# Substitutions in an antibody Fv against the BARD1 BRCT domain

The target is the BRCT domain of mouse BRCA1-associated RING domain protein 1 (BARD1).

Target sequence: NTGQRKNGPLVFIGSGLSSQQQKMLSKLETVLKAKKCMEFDSTVTHVIVPDEEAQSTLKCMLGILSGCWILKFDWVKACLDSKVREQEEKYEV

Starting Fv, numbered sequentially along each chain: VH: QVQLQQWGAGLLKPSETLSLTCAVYGGSFSGHLPSWIRQPPGKGLEWIGEILNGENTLYNPSLKSRVTMSVDTSKNQFSLKVSSVTAADTAVYFCARRRRRIAADRVWGKGTTVTVSS VL: QSVLTQPPSASGTPGQRVSISCSGSSSNIVLGNVWWYQQLPGTAPKLLIFDNDERPSGVPDRFSGSKSGTSASLAISGLRSEDEADYYCAAVDISQISGVFGTGTKVTVL

Backbone model:
Amino acid sequence: NTGQRKNGPLVFIGSGLSSQQQKMLSKLETVLKAKKCMEFDSTVTHVIVPDEEAQSTLKCMLGILSGCWILKFDWVKACLDSKVREQEEKYEV
Amino acid sequence: QVQLQQWGAGLLKPSETLSLTCAVYGGSFSGHLPSWIRQPPGKGLEWIGEILNGENTLYNPSLKSRVTMSVDTSKNQFSLKVSSVTAADTAVYFCARRRRRIAADRVWGKGTTVTVSS
Amino acid sequence: QSVLTQPPSASGTPGQRVSISCSGSSSNIVLGNVWWYQQLPGTAPKLLIFDNDERPSGVPDRFSGSKSGTSASLAISGLRSEDEADYYCAAVDISQISGVFGTGTKVTVL
């Protein structure tokens, strides 16, 4: 154990997402049997941003402090296309 | 294994600026989050701040107006400045760094004792 | 400056279980993650527990963490003389957007 965040339920929060992107994130919640939060808390595992430039939000800063994945929205698209959880590393901002 | 070496002036007069530097050896600097923590004599730990990326640095709200943290990626170094010091800034100052997702990857320097004369 | 409150001291005899409380608020303990550090005299702190209850490699399983409501707890079972140290909780404070440390607890092994 290197101190990596342990796997538990997937909990998503969107940061700066359009309404269309939020709908897609909600679809992913169903596909991956995950949960979606509206407000940041300690259960959050993934912070989803629209692109690499959108890292300066409160949710992103809290996510970084808390050890969450901070991922580009392309991760959501990839997961929806494949219907499985794609590797986060490729989409980390 | 990653190691941190830190240095800077250890004795200051009131109103001077504290300046400390921390160098990272044996590991990549990219993708890591530098931080500073201090410990006054006989007291507990106080988080000073953490650099999240080039534009985003978080500071302890009680210190924010006097503290600046910066990175020199070409030298694998990061620095702390504390302006307008007083005796209350006397402490051991630790540099540290971690990866975003791996809290246990936090590596600490050995500390630098800074004394501000009364 | 610290917003997390710990008892100043705790003690036990070898083999006993010692628990250290860390009292915070909804903006940190409830909504954020909690870490625990051990600091031996004259050394930098060492991480014992991250993300409320996870142990890094090399930390014995007699150290455990938990949280409930606005409080977190570190438990040391099978207390040993080498556990004599200062222990600090730490958390992310959501409202301050900062890290915060606890006031510290000195554990003495009798």

All structures and binding changes here come from a model's prediction of each variant's interface, and none is measured.

## Heavy-chain loops and neighboring light-chain sites

Trial 1 is heavy L58I/I102R, and with it applied, predicted binding is maintained. Heavy Ile58 rests on target Met61 and Leu65 just as leucine does, so this hydrophobic patch seems to accept either shape. Heavy Arg102 gives up the isoleucine's contact with target Gly3 and finds no stable replacement. The starting design stays.

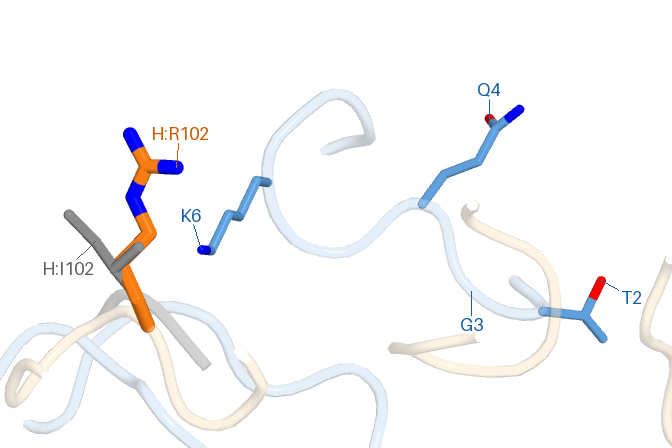
Heavy I102R near target Thr2, Gly3, Gln4 and Lys6, with the old side chain gray, the new one orange and target residues blue. Each close-up shows one of several predicted models, with close polar atoms joined by dashes; the text counts only contacts that most of the models share.

If heavy G31N/A103P is made, as in trial 2, binding is predicted to be better. Heavy Ala103 only grazes target Gly3, whereas proline settles against target Ser66 and Gly67. Heavy Asn31 adds a faint contact with target Glu92. Proline restricts backbone motion and may steady CDR-H3, but this trial cannot assign the gain to either substitution. Both are carried forward.

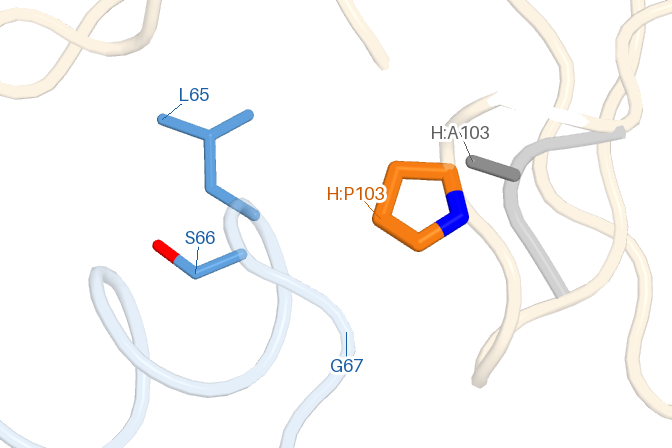
Heavy A103P beside target Leu65, Ser66 and Gly67.

Trial 3 pairs heavy N53S with light N33Y, and per the model, binding moves neither up nor down relative to the best design so far. Light Tyr33 lies against target Arg5, which the asparagine only brushes, while heavy Ser53 remains marginal. Light Asp51 gains a salt bridge to target Arg5 and light Phe50 reaches target Asn1, but heavy Ile102 leaves target Gln4. This reshuffling around the target's N-terminal loop brings no net benefit, and neither substitution is kept.

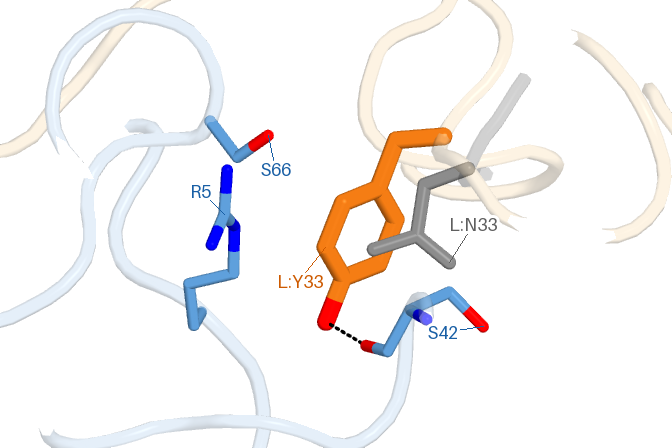
Light N33Y with target Arg5, Ser42 and Ser66.

In trial 4, heavy R100F appears detrimental to predicted binding. Heavy Arg100 has only glancing contacts here, with target Ile64, Gly67 and Glu92, and phenylalanine likewise skims target Glu92 and Val93. Those contacts explain little. In the starting complex, however, the arginine hydrogen-bonds to target Gln55 and the Val93 backbone, which suggests a site suited to a positively charged donor. A phenyl ring offers neither charge nor donors, and Arg100 stays.

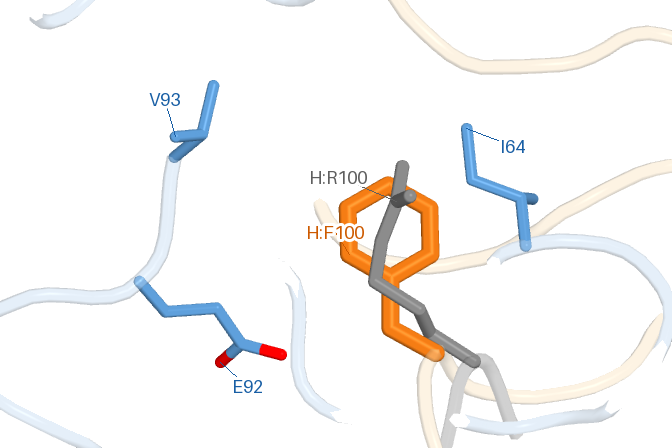
Heavy R100F among target Ile64, Glu92 and Val93.

If the binder undergoes light D53E/I94S, in trial 5, its complex is expected to form as readily. Light position 53 makes no lasting contact with either acid in place. Light Ser94 keeps the isoleucine's contact with target Leu62 but lets go of target Phe40, so reaching that ring seems optional. The pair is not adopted.

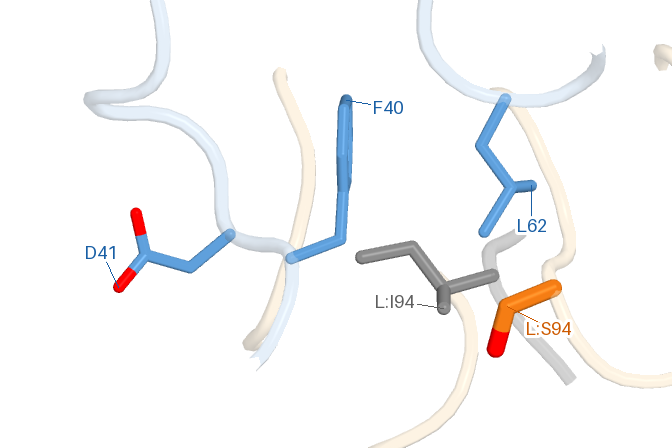
Light I94S near target Phe40, Asp41 and Leu62.

With heavy P103A/D105L applied in trial 6, modelled binding is maintained. Heavy Ala103 still meets target Ser66, though no longer Gly67, and heavy Leu105 loses the aspartate's slight touch on target Thr2. Elsewhere, heavy Asn56 and Arg98 gain packing against target Met61 and Leu65, respectively. The proline is dispensable in this combination, a reason not to credit it alone for trial 2. The best design so far is unchanged.

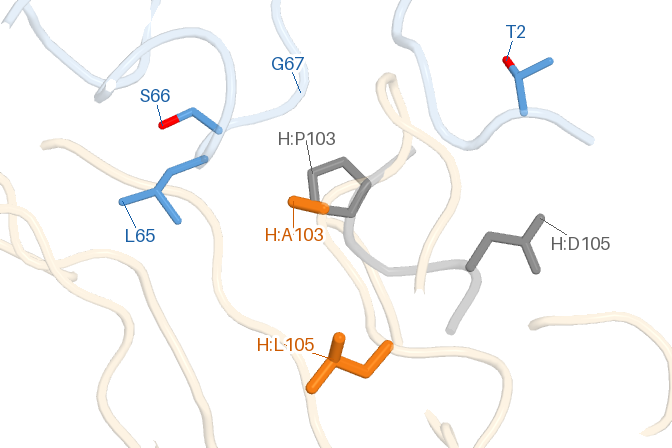
Heavy P103A/D105L with target Thr2, Leu65, Ser66 and Gly67.

If heavy N56D and light G32D are made together, in trial 7, predicted binding is poorer. Heavy Asn56 lightly contacts target Gln55, Ser56 and Met61, and aspartate holds none of them. Light Asp32 grazes target Ser42, as glycine does, and also Ser66. Meanwhile, heavy Arg101 loses its salt bridge to target Glu92. That loss could be responsible, as could the cost of bringing carboxylates near an interface without charged partners. Both substitutions are dropped.

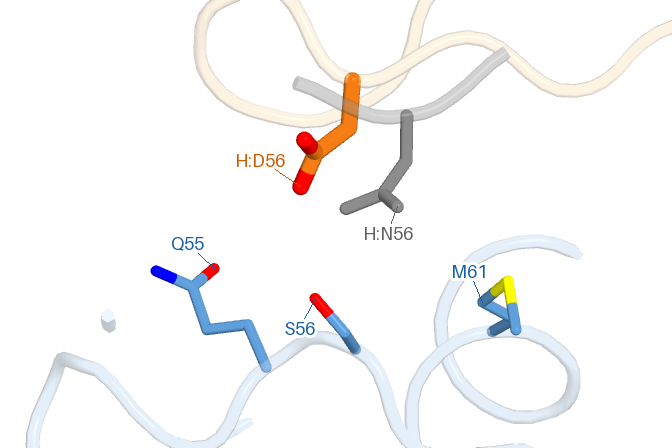
Heavy N56D near target Gln55, Ser56 and Met61.

## Light-chain loops and the target surface around Arg5 and Leu65

Trial 8 is light E54K, after which computed binding moves neither up nor down. Neither glutamate nor lysine holds a target residue in this background, which probably explains why even a charge reversal goes unnoticed. Light Glu54 stays.

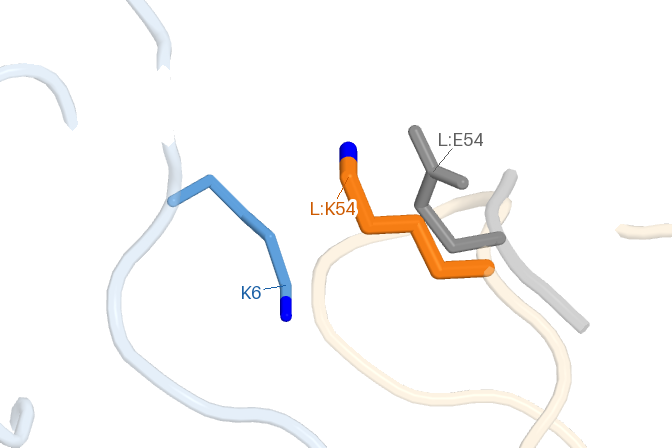
Light E54K and target Lys6.

In trial 9, light G99R appears beneficial to predicted binding. Glycine makes no stable contact, whereas light Arg99 lies against target Leu65 and hydrogen-bonds to its backbone. Arginine plausibly suits this spot because its aliphatic stem can cover the leucine while its tip donates to a carbonyl near the helix end, where carbonyls often lack partners. Light Asp51 also gains a salt bridge to target Arg5, while heavy Pro103 slips off target Gly67. The substitution is carried forward.

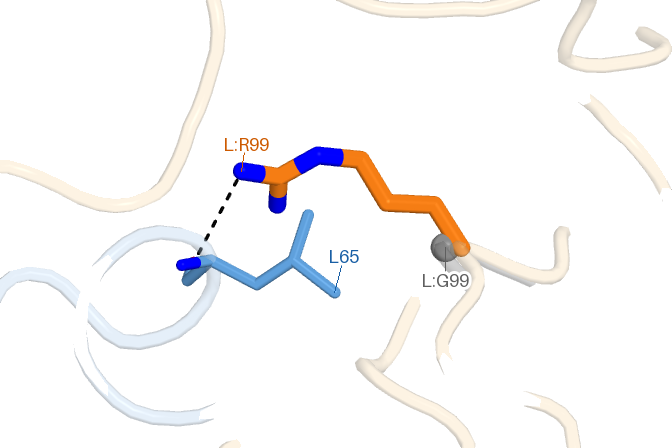
Light G99R beside target Leu65.

If the binder undergoes light G32L/D51E, in trial 10, the complex is predicted to form just as readily. Light Leu32 rests on target Phe40 and Asp41, where glycine only brushes Ser42. Light Glu51 preserves the salt bridge to target Arg5 and adds packing against it. The extra contact with these target loops earns nothing overall, and the pair is left behind.

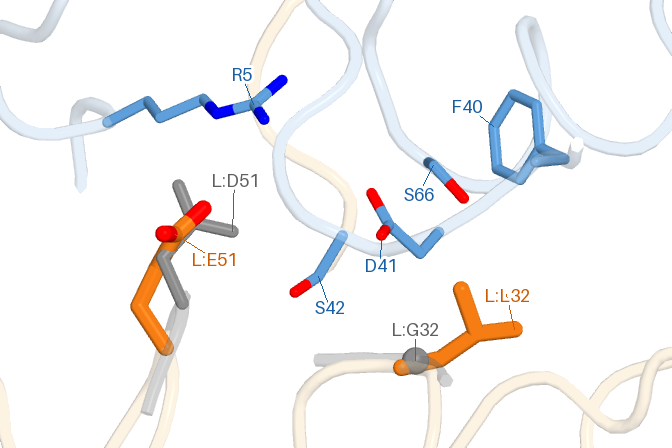
Light G32L/D51E with target Arg5, Phe40, Asp41, Ser42 and Ser66.

Trial 11 applies heavy R106Y and light R99G, and binding is expected to be maintained. Heavy Tyr106 loses the arginine's faint contacts with target Asn1 and Thr2. Light Gly99 gives up the hydrogen bond and close packing at target Leu65, and light Asp51 loses its salt bridge. After trial 9 you might expect a penalty. The heavy substitution may compensate, but the contacts do not show how. The best design so far keeps both arginines.

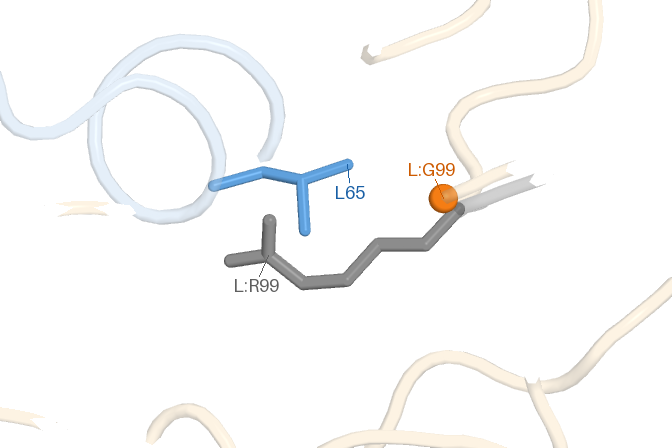
Light R99G beside target Leu65.

## Heavy CDR-H2, CDR-H3 and the light-chain loops alongside

If heavy P103A and light I94V are made, in trial 12, predicted binding is comparable. Heavy Ala103 meets target Ser66 as proline does, and light Val94 keeps target Leu62 while losing Phe40. Contacts from heavy Ile102 to target Gly3 and light Asp51 to target Arg5 also lapse. As in trials 5 and 6, smaller side chains seem tolerated at these positions. Neither is adopted.

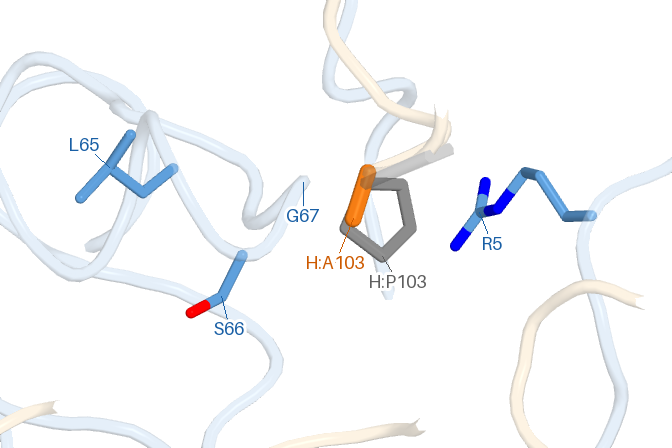
Heavy P103A with target Arg5, Leu65, Ser66 and Gly67.

Trial 13 combines heavy R101P with light I94L, and per the model, binding moves downward. Heavy Pro101 still sits against target Trp69 but cannot reproduce the arginine's salt bridge to target Glu92. Light Leu94 keeps the isoleucine's contacts with target Phe40 and Leu62. Since light position 94 has been tolerant, the proline is the likelier cause, through lost charge or a constrained loop, although it is not tested alone. Both are discarded.

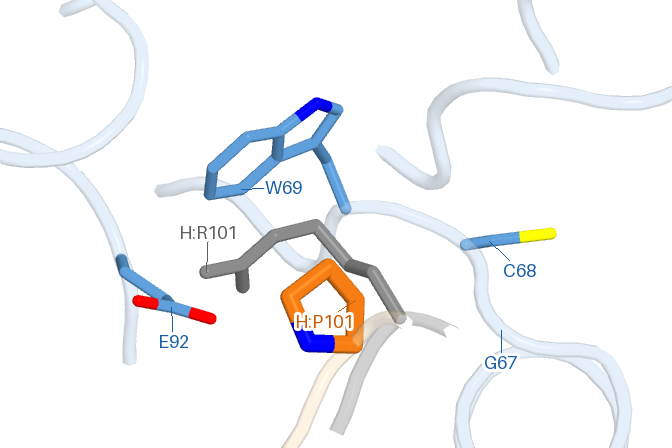
Heavy R101P near target Gly67, Cys68, Trp69 and Glu92.

In trial 14, heavy L52F with light D51R appears beneficial to modelled binding. Heavy Leu52 contacts target Met61 and Ile64, while phenylalanine rests on Ile64 alone. Around it, new packing joins heavy Trp47 to target Leu65, heavy Leu58 to target Ile64, and light Ile97 to target Met61. Light Arg51 forfeits the salt bridge to target Arg5 and merely skims target Gly3, Gln4 and Arg5. Better coverage of the hydrophobic helix face may outweigh that lost ion pair, though the two substitutions cannot be separated. Both are carried forward.

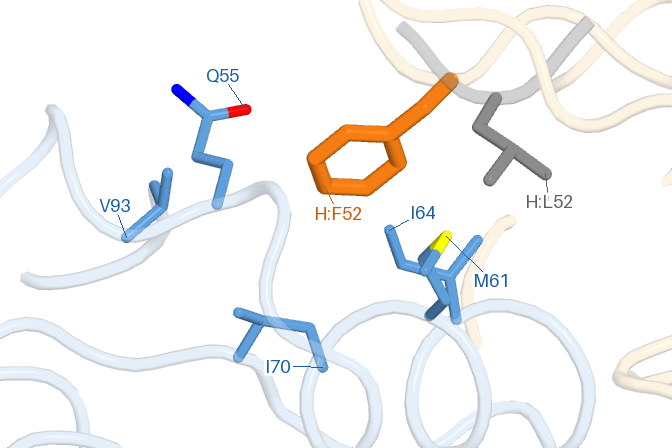
Heavy L52F among target Gln55, Met61, Ile64, Ile70 and Val93.

If the binder now undergoes heavy I102R alone, in trial 15, its complex is predicted to form less readily. Heavy Ile102 has no stable contact at this stage. With arginine, both it and light Pro56 reach target Thr2, but heavy Leu58 comes off target Ile64. Trading helix packing for N-terminal contacts may be the problem. The same substitution is part of a neutral pair in trial 1, so its cost seems to depend on the surrounding residues. Ile102 stays.

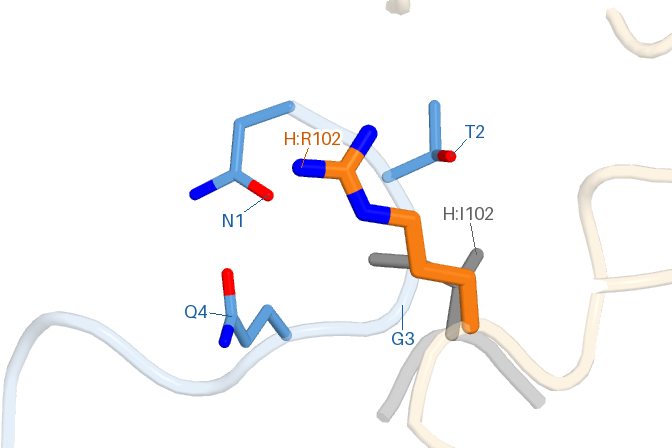
Heavy I102R along target Asn1, Thr2, Gly3 and Gln4.

With heavy R98K and light E54K applied in trial 16, predicted binding is reduced. Heavy Arg98 hydrogen-bonds to the backbone of target Ile64, a residue the shorter lysine hardly reaches. Light Glu54, unengaged in trial 8, now has a salt bridge to target Arg5, which lysine removes. Heavy Pro103 also leaves target Ser66, whose backbone picks up a hydrogen bond from light Arg51. Either substitution could account for the decline, and neither is kept.

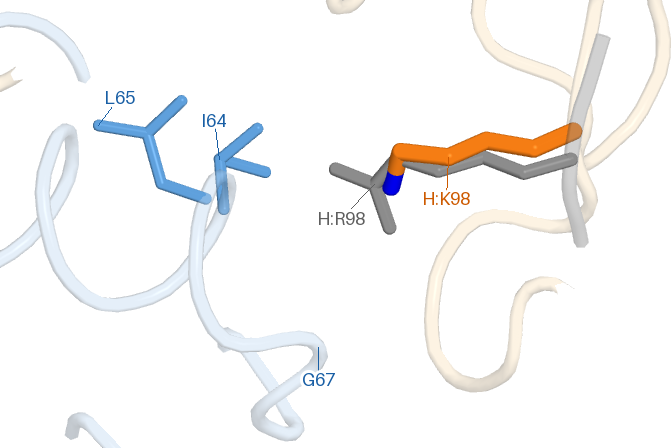
Heavy R98K near target Ile64, Leu65 and Gly67.

## Light CDR-L2 and CDR-L3

If light E54S is made, in trial 17, binding is expected to be comparable. Serine loses the salt bridge to target Arg5 and makes no other contact, so that bridge looks dispensable. This points toward heavy R98K as the trouble in trial 16, although a lysine near target Arg5 could be repelled where serine is not. Light Glu54 is retained.

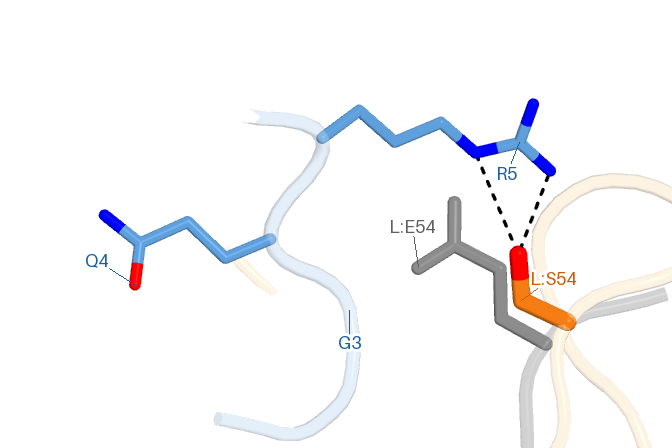
Light E54S with target Gly3, Gln4 and Arg5.

Trial 18 is light V92L, and per the model, binding moves neither up nor down. Both side chains lie against target Leu65, suggesting that valine already supplies the hydrophobic surface needed. Added contacts elsewhere, including heavy Glu50 against target Leu65, bring no evident advantage. Light Val92 stays.

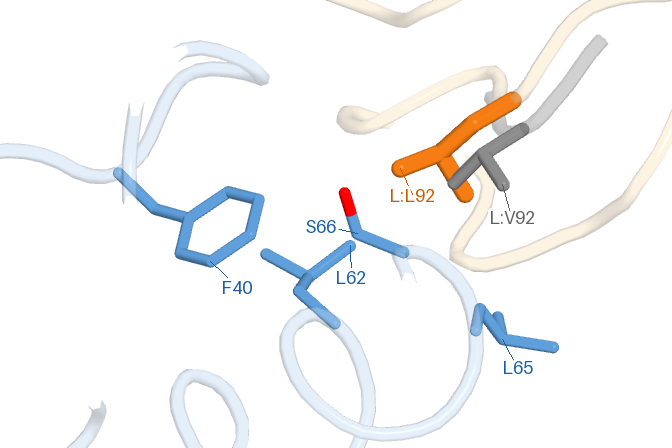
Light V92L among target Phe40, Leu62, Leu65 and Ser66.

## The whole interface

The overall best design comes from trial 14. It carries heavy G31N/L52F/A103P and light D51R/G99R, and is predicted to bind far better than the start, with a confidently modelled interface.

Final sequence: VH: QVQLQQWGAGLLKPSETLSLTCAVYGGSFSNHLPSWIRQPPGKGLEWIGEIFNGENTLYNPSLKSRVTMSVDTSKNQFSLKVSSVTAADTAVYFCARRRRRIPADRVWGKGTTVTVSS VL: QSVLTQPPSASGTPGQRVSISCSGSSSNIVLGNVWWYQQLPGTAPKLLIFRNDERPSGVPDRFSGSKSGTSASLAISGLRSEDEADYYCAAVDISQISRVFGTGTKVTVL

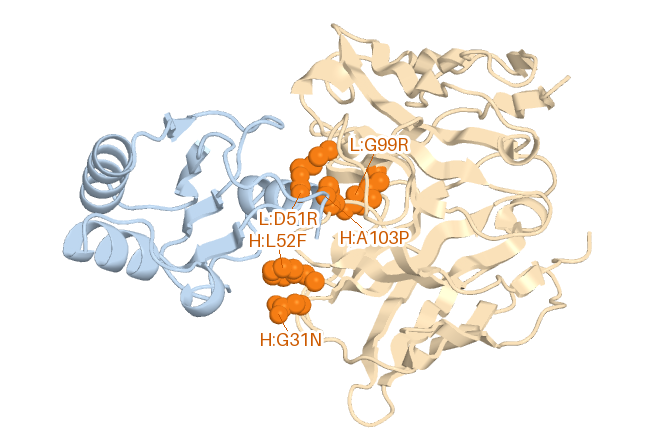
The final complex, with the target pale blue, the binder pale orange and side chains that differ from the start as orange spheres.

The predictions favor hydrophobic coverage of the target helix bearing Leu58, Met61, Leu62, Ile64 and Leu65. Aromatic heavy Trp47 and Phe52 supply it together with aliphatic heavy Leu58 and light Val92, Ile94 and Ile97. Heavy 58 and light 92 accept a similar aliphatic residue, and light 94 tolerates even serine.

Around that patch, they favor arginines with polar partners. Heavy Arg98 and light Arg99 reach the backbone of target Ile64 and Leu65, respectively, though the benefit of light Arg99 may depend on context. In the final complex, heavy Arg100 holds target Glu92 and the Val93 backbone, while heavy Arg101 lies on target Trp69. A compact proline or alanine at heavy 103 fits against target Ser66.

The predictions argue against phenylalanine at heavy 100 and, in the final background, arginine at heavy 102. Paired substitutions cast less certain doubt on lysine at heavy 98, proline at heavy 101, and aspartates at heavy 56 and light 32. Extra contacts with the target's N-terminal loop or Phe40 bring little on their own, so the model favors preserving the helix packing and the arginines around it.